# Editing a helical minibinder against a DUF501 domain-containing protein

A methionine stands out in this site on a DUF501 domain-containing protein from Actinomycetes. It offers a flexible, nonpolar side chain on a mostly helical surface that also carries acidic and other polar groups.

The target sequence, possibly one domain of the protein: MRAPLTLIMFRNKVPTRIRGVSKSDVDALTRQLGRAPRGVMAVILRCACHAPAVIKTAPRLPDGQPFPTLYYLTLPRAVAVFSQLESEGFMRTMNDELDNNASLRKQYMEAHLSYISLRNDVRIVPEIANVSVGGMPYRVKCLHALVAHALVTGANPVGNMALSAVNWSLRYCDC

The starting binder, 67 residues long: NKKKHDIIVILKYMVKVLALNIIFLLLEIELKKKKGKGATKEDIEELKELIKDYIQNSERLKRVKAQ

Structure prediction before any mutation:
């Protein structure tokens, strides 16, 4: 099966540059999350002010629990922006569009399968073998998860649409 | 209003992505030709589906903008 053009183009733009997690990153994540971070493999994206924005998380947490999330949006301003977009009915509009647009359903399924493949490259966890995040492939349940996927890979159509719908980006710090 | 604006954002994205997918598929087929290969039946069916989807989303975008 051929990879979609959008996935290929955006995948090449987001290389892995972060190795490990520093103590200052752990401290920053603790403040952002309100708890000690669990299963953090790397900080993948940062705000212009260097605060963590998206982290890569292990598919199995240190306590052995399966964890479907691979990319986790942590930057408080970004979390707030997409929470606001959710409150404005964007997810309802997207779910209506999924019901009525076969092209979107195809792309969303591809995003779901790509997410699982990327997580399996880290570690195969049988309990979550067929599960991705954010309601994929059939519903939109969490814009934060879908946006994190889009920011890292460019391969999530709903995440990309959410990013286009807001006046926010990682290039501008308003923390 | 907000819902109309969001639908326009969605449809503009779909049109752009489908157009890029068509262009990329045509480039892949051209590269196959340069290596002594040709378009497969699967390539042609995918191209037809992409063009159909592109037209459908483009026409819907025009209708939403015109309302």
């Amino acid at each position: 099966m051929r990879a979609p053009l959008t996935l290929i183009m955006f995948r090449n733009k987001v290389p892995t540059r972060i190795r490990g997690v520093s103590k200052s990153d752990v401290d920053a994540l603790t403040r952002q999350l309100g708890r000690a971070p669990r299963g953090v493999m790397a900080v993948i994206l940062r705000c212009a002010c260097h605060a963590p924005a998206v982290i890569k998380t292990a598919p199995r947490l240190p306590d052995g629990q399966p964890f479907p999330t691979l990319y986790y949006l942590t930057l408080p301003r970004a979390v707030a922006v997409f929470s606001q977009l959710e409150s404005e009915g964007f997810m309802r509009t997207m779910n209506d569009e999924l019901d009525n647009n076969a092209s979107l359903r195809k792309q969303y399924m591809e995003a779901h399968l790509s997410y699982i493949s990327l997580r399996n490259d880290v570690r195969i966890v049988p309990e979550i073998a067929n599960v991705s995040v954010g309601g994929m492939p059939y519903r939109v349940k969490c814009l934060h998860a879908l946006v994190a996927h889009a920011l890292v890979t460019g391969a999530n159509p709903v995440g990309n649409m959410a990013l286009s719908a807001v006046n926010w980006s990682l290039r501008y710090c308003d923390c | 209003n907000k819902k109309k604006h969001d639908i326009i954002v969605i449809l503009k994205y779909m049109v752009k992505v489908l157009a890029l997918n068509i262009i990329f598929l045509l480039l892949e087929i051209e590269l196959k030709k340069k290596k002594g290969k040709g378009a497969t039946k699967e390539d042609i069916e995918e191209l037809k589906e992409l063009i159909k989807d592109y037209i459908q989303n483009s026409e819907r975008l025009k209708r939403v903008k015109a309302q």

Every structure and outcome here is a computational prediction, and none comes from an experiment.

That methionine is target Met161, and the binder's first helix lays Ile10, Tyr13 and Met14 against it. The second helix adds mainly polar contacts. Each variant is made from the running best and compared with it.

## R60K

Binder Arg60, on the second helix, forms a salt bridge with target Glu97. With lysine in its place, the design is predicted to bind far worse.

The variant has no reliable bound arrangement, so its contacts cannot be read. Since the positive charge is preserved, arginine's longer reach or its broad, hydrogen-bonding guanidinium group probably matters. Arg60 stays.

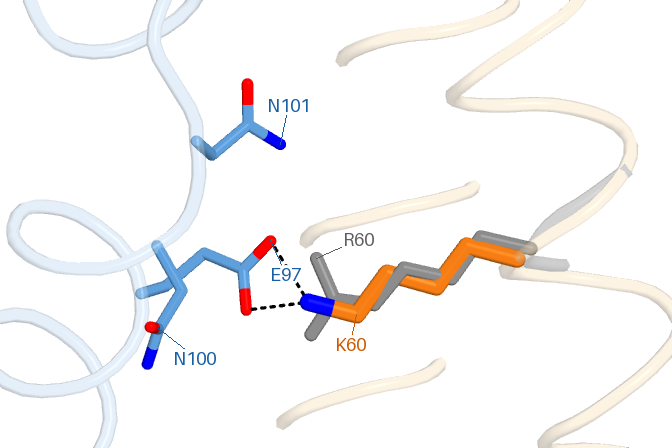
R60K near target Glu97, Asn100 and Asn101, with the old side chain in gray, the new one in orange and target residues in blue. Only one of the repeated predictions is pictured each time, with dashes for its possible hydrogen bonds; the description keeps to bonds found in a majority of the models.

## V9I

On the first helix, binder Val9 rests against target Ser164. Changing it to isoleucine makes computed binding go up, and this variant becomes the running best.

Ile9 meets target Ala165. Isoleucine keeps valine's branched shape and adds one carbon, which plausibly helps it reach across a surface made of small side chains.

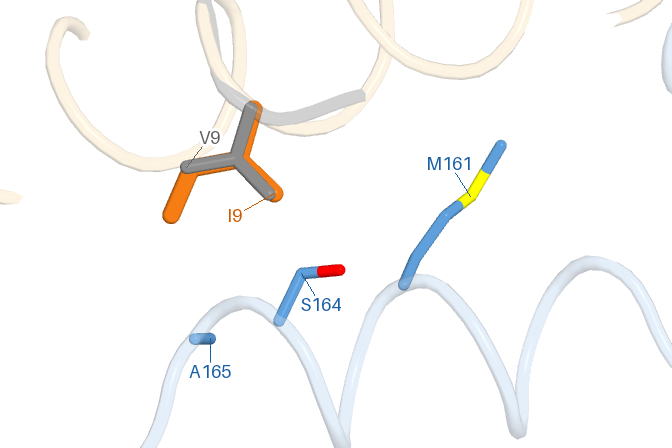
V9I beside target Met161, Ser164 and Ala165.

## N57I

Isoleucine replaces binder Asn57, a second-helix residue that hydrogen-bonds to target Asn101 and Ser103. Predicted affinity falls steeply, and the edit is dropped.

The binder can no longer be placed on the target with confidence. A hydrocarbon side chain cannot make the amide's hydrogen bonds, so it likely leaves this polar patch without a suitable partner.

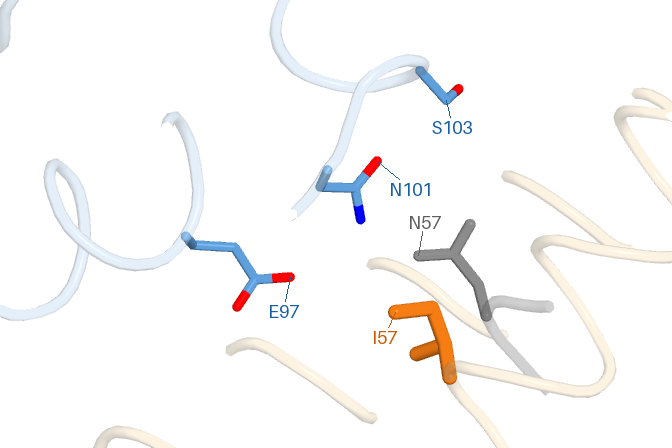
N57I with target Glu97, Asn101 and Ser103.

## I10F

Binder Ile10 nestles among target Met94, Glu97 and Met161, and here it becomes phenylalanine. The predicted effect is strongly negative, so Ile10 is kept.

No dependable model of the complex emerges. Both side chains are hydrophobic, which points to size or shape as the problem: a rigid ring may not fit between the target's methionines.

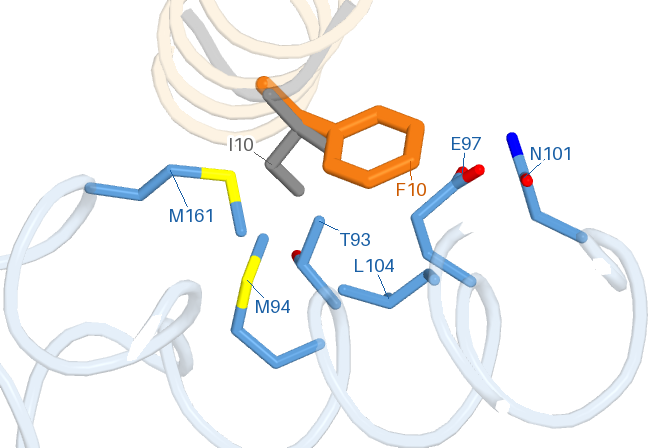
I10F among target residues including Met94, Glu97 and Met161.

## I10E

The same Ile10, in contact with target Met94, Glu97 and Met161, now becomes glutamate. Computed binding goes down sharply, and the running best stands.

Again the binding geometry is uncertain. A carboxylate here would probably lose water against the methionines while also facing the like charge of Glu97.

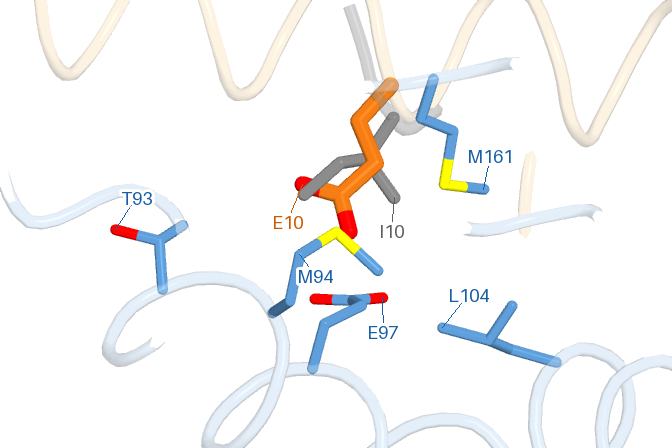
I10E, laid onto the earlier design's pose, near target Met94, Glu97 and Met161.

## E28K

Farther along the first helix, binder Glu28 touches target Arg2 and forms a salt bridge with it. Reversing the charge with lysine leaves predicted affinity about the same, and the edit is not carried forward.

Lys28 has no lasting contact with the target. The salt bridges from binder Asp43 and Glu46 to Arg2 also disappear, as does the close approach of binder Lys32 to that like charge. Losing all this at no clear cost suggests that the Arg2 cluster contributes little overall.

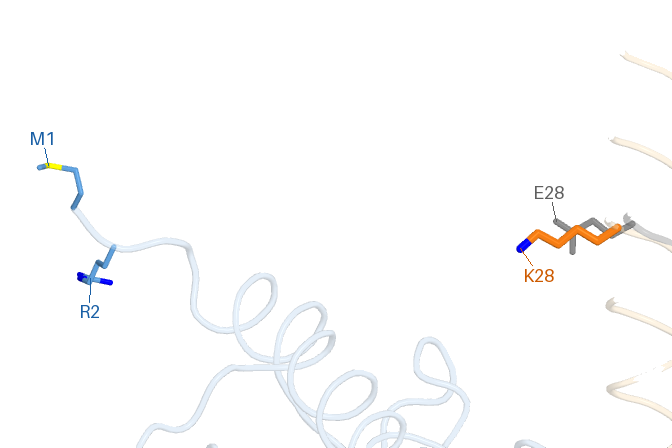
E28K with target Met1 and Arg2.

## M14L

Binder Met14 lies against target Ser103, Leu104, Gln107 and Met161. With leucine there, the variant is predicted to bind much worse and is set aside.

Leu14 still reaches Leu104 and Met161 but misses Ser103 and Gln107, and binder Asp53 also loses touch with Ser103. Leucine is similar in bulk but shorter and branched, so methionine's long, flexible chain appears to be what spans this patch.

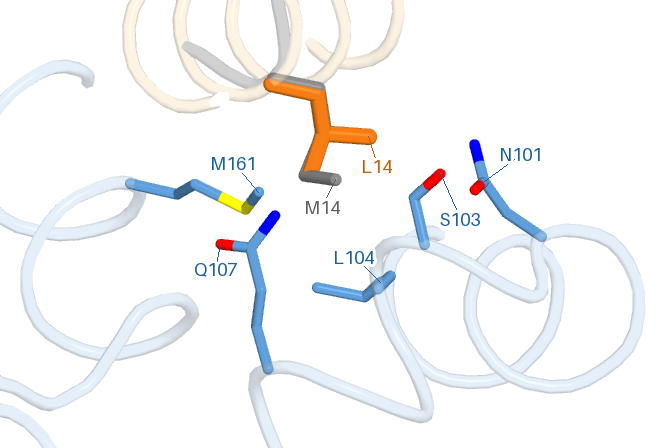
M14L among target residues including Ser103, Leu104, Gln107 and Met161.

## K32D

Binder Lys32, on the first helix, sits close to the like charge of target Arg2. An aspartate at this position has an essentially neutral predicted effect, and Lys32 remains.

Asp32 finds no consistent partner on the target. Removing a possible repulsion brings no clear gain, which again suggests that Arg2 is peripheral.

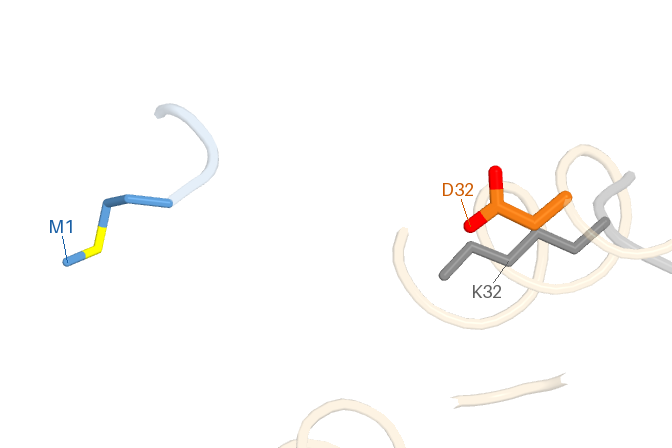
K32D with target Met1.

## D6L

Near the start of the first helix, binder Asp6 leans on target Phe90 and Thr93. When it becomes leucine, predicted affinity falls, and the edit is not kept.

Leu6 touches the same residues and reaches no new ones. Elsewhere, binder Asp53 gains a hydrogen bond to target Ser103 while Asn57 loses its own, and binder Glu28 stops resting on target Arg2. These shifts do not clearly explain the loss, but added hydrophobicity alone seems insufficient here.

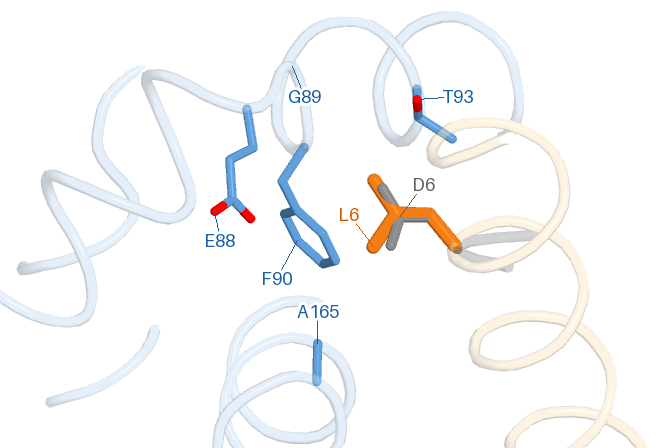
D6L near target residues including Phe90 and Thr93.

## D6W

Tryptophan now takes the place of binder Asp6, next to target Phe90 and Thr93. This variant is predicted to bind better, so the running best becomes V9I+D6W.

Trp6 keeps those neighbors and extends to target Leu85, Glu88 and Gly89, although binder Met14 slips away from target Gln107. Glycine has no side chain, so Gly89 may leave room for the flat indole to lie close to the backbone. The wider coverage is the likely source of the gain.

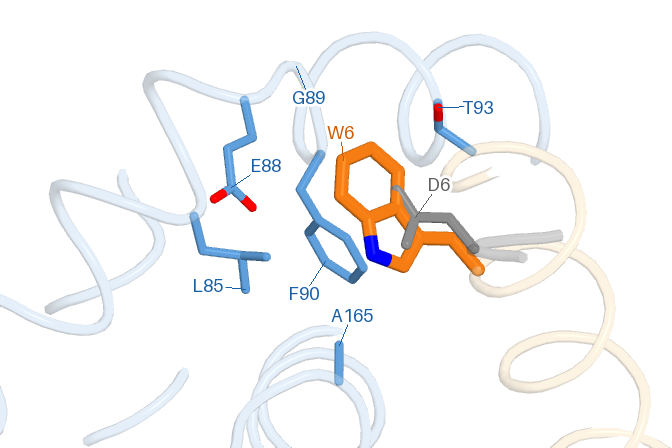
D6W with target Leu85, Glu88, Gly89, Phe90, Thr93 and Ala165.

## W6I

Binder Trp6, which covers target Leu85, Glu88, Gly89, Phe90 and Thr93, is exchanged for isoleucine. Computed binding goes down by a wide margin, and Trp6 stays.

Ile6 reaches only Phe90 and Thr93, and binder Ile9 loses a contact with target Ser164. Binder Met14 regains target Gln107 and binder Asp53 hydrogen-bonds to target Ser103, apparently without compensating. Taken with D6L, this suggests that the patch rewards a broad ring over a compact aliphatic group.

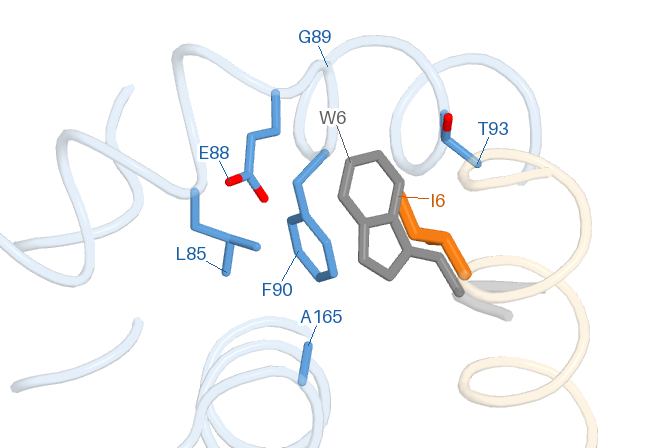
W6I beside target residues including Leu85, Gly89, Phe90 and Thr93.

## V17T

Binder Val17, about one turn beyond Met14, only grazes target Gln107. With threonine there, predicted affinity rises, making V9I+D6W+V17T the running best.

Thr17 hydrogen-bonds to Gln107, and Met14 again lies against that glutamine. Threonine is nearly valine's shape, with a hydroxyl replacing a methyl group. It probably supplies a polar partner without crowding, and may hold Gln107 where Met14 can meet it.

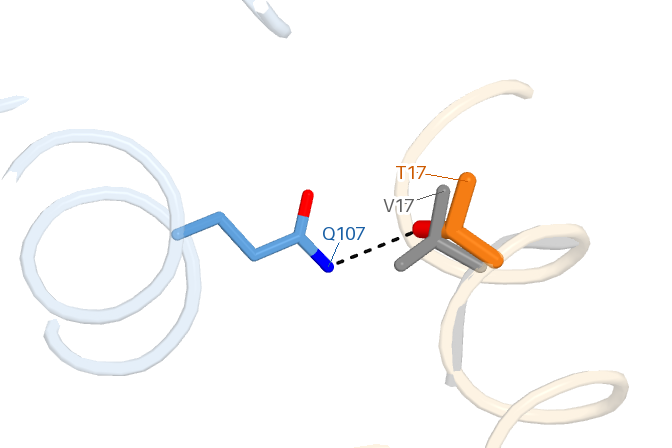
V17T next to target Gln107.

## I10N

Asparagine replaces binder Ile10 amid target Met94, Glu97 and Met161. The predicted effect is negative, and the running best is unchanged.

Asn10 hydrogen-bonds to Glu97 and still touches Met161, but loses Met94. Binder Ile7 picks up target Glu97, while Met14 parts from target Met161, and binder Leu18 and Asp53 part from target Ser103. The new hydrogen bond apparently does not repay the lost packing. Like I10F and I10E, this points to a need for a medium-sized nonpolar residue.

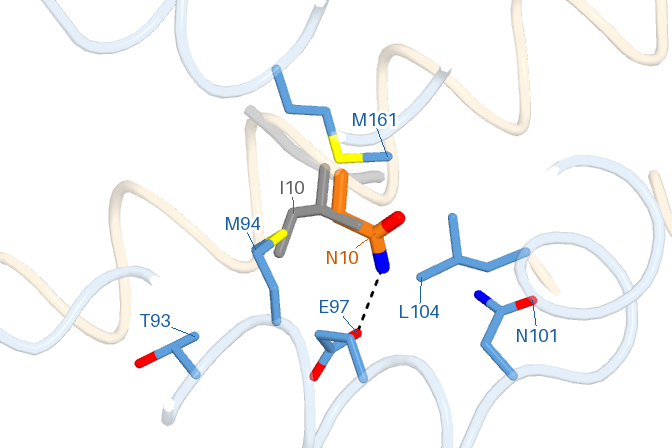
I10N among target residues including Met94, Glu97 and Met161.

## E45K

Binder Glu45, on the second helix, has no persistent contact with the target. Switching it to lysine leaves computed binding about level, and the edit is not adopted.

Lys45 does not engage the target either, so the charge at this position probably has little bearing on the interface.

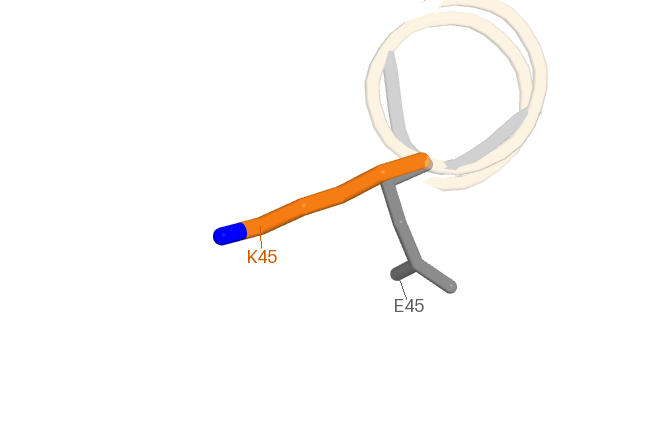
E45K, with the old binder laid onto the new pose and no target residue near enough to draw.

## M14N

Binder Met14, spanning target Ser103, Leu104, Gln107 and Met161, becomes asparagine. Predicted affinity falls a long way, so methionine is retained.

Asn14 hydrogen-bonds to Gln107 but gives up the packing. The hydrogen bonds from binder Thr17 to Gln107 and from binder Asn57 to Ser103 vanish too. The short amide likely leaves Leu104 and Met161 poorly covered, and it may compete with Thr17 for the glutamine.

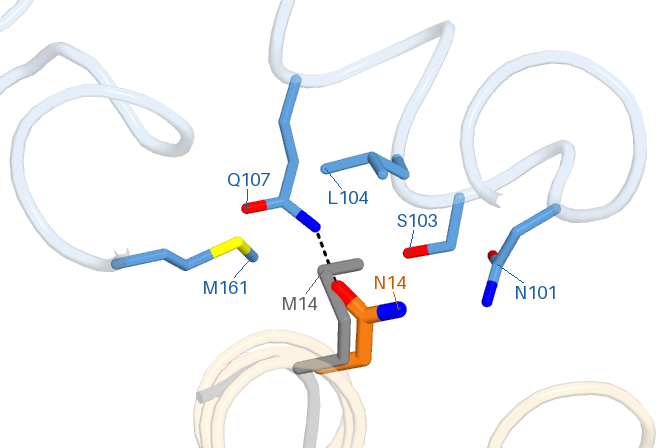
M14N with target Asn101, Ser103, Leu104, Gln107 and Met161.

## K2H

At the binder's amino end, Lys2 forms a salt bridge with target Glu88. The histidine variant is predicted to bind about equally well, and Lys2 is kept.

His2 rests against Glu88 without the salt bridge. Either that contact is a fair substitute, or the charge pair adds little at the end of the helix.

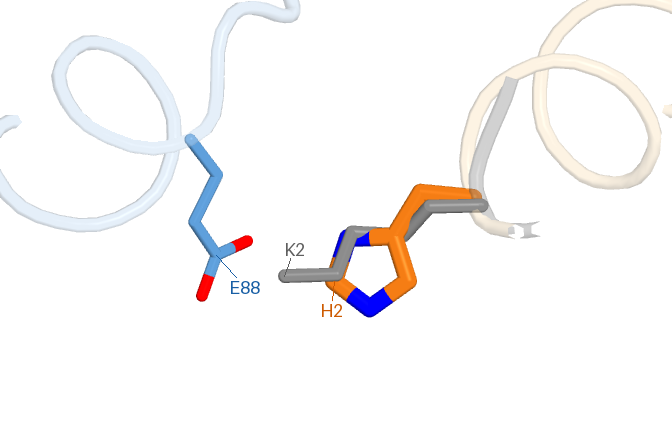
K2H beside target Glu88.

## M14T

Threonine is placed at binder position 14, where methionine contacts target Ser103, Leu104, Gln107 and Met161. The predicted effect is large and negative, and the edit is discarded.

Thr14 only brushes target Asn101, Ser103 and Met161. Binder Thr17 touches Gln107 but no longer hydrogen-bonds to it, and Ser103 loses both its contact with binder Asp53 and its hydrogen bond with Asn57. As with leucine and asparagine, a shorter side chain seems unable to fill the space, and neighboring contacts suffer.

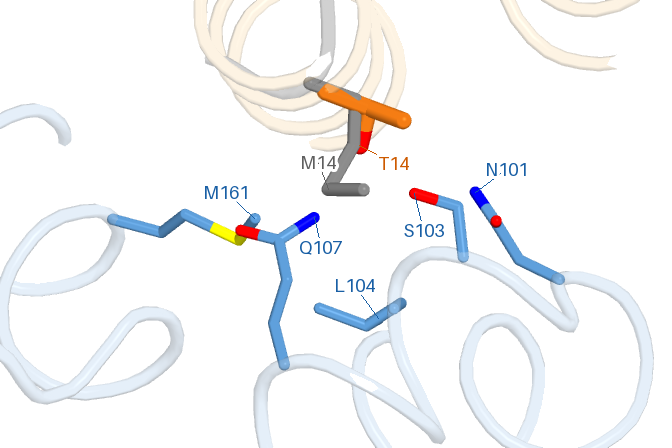
M14T near target residues including Asn101, Ser103, Gln107 and Met161.

## N21I

Binder Asn21, on the first helix, makes only glancing contact with target Gln107. After a change to isoleucine, predicted affinity is essentially unchanged, and Asn21 stays.

Ile21 meets target Leu5, while target Arg2 gains a contact with binder Glu28 and a salt bridge with binder Glu46. Once more, contacts near the target's amino end appear to be worth little.

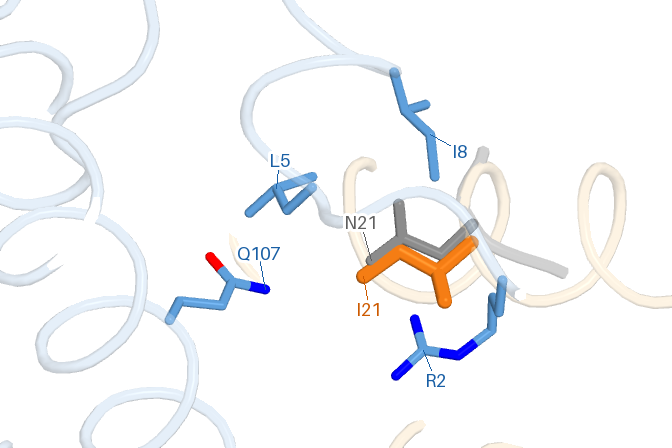
N21I with target Arg2, Leu5, Ile8 and Gln107.

## D6W+V9I+V17T and what this target wants

The best design overall carries D6W+V9I+V17T. It is predicted to bind far better than the starting binder, and its interface is modelled with confidence.

Its sequence: NKKKHWIIIILKYMVKTLALNIIFLLLEIELKKKKGKGATKEDIEELKELIKDYIQNSERLKRVKAQ

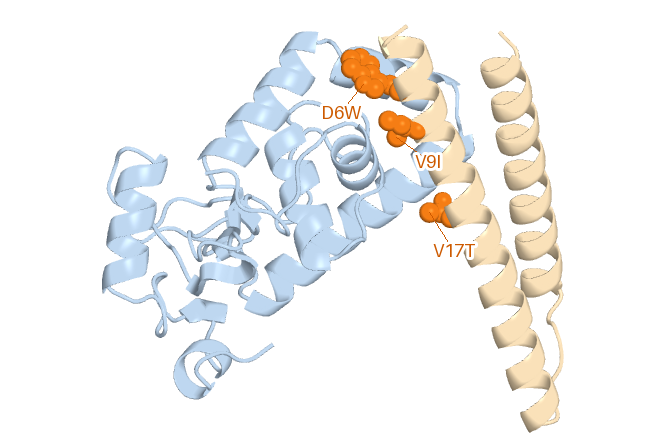
The final complex, with the target in pale blue, the binder in pale orange and the side chains changed by D6W+V9I+V17T as orange spheres.

The predictions favor a first helix with closely fitted nonpolar side chains along one face. Position 6 does best with tryptophan's broad ring across the target surface from Leu85 to Thr93, and position 9 with isoleucine against Met161, Ser164 and Ala165. Position 10 favors isoleucine between target Met94 and Met161, while position 14 favors methionine's reach from Met161 to Ser103 and Gln107. Binder Tyr13 also lies on target Pro157 and Met161 and hydrogen-bonds to Asn160, though no variant tests its importance.

Around that core, the predictions favor specific polar partners: binder Thr17 for target Gln107, Asn57 for target Asn101 and Ser103, and Arg60 for target Glu97.

They argue against leucine or isoleucine at position 6, a bulky ring or polar group at 10, shorter side chains at 14 and a hydrophobic replacement at 57. Even conservative-looking edits such as M14L and R60K carry a large predicted cost. The edits tried at binder positions 2, 21, 28, 32 and 45 hardly move computed binding, so the fit around target Met161 and Phe90, with its polar border, deserves attention first.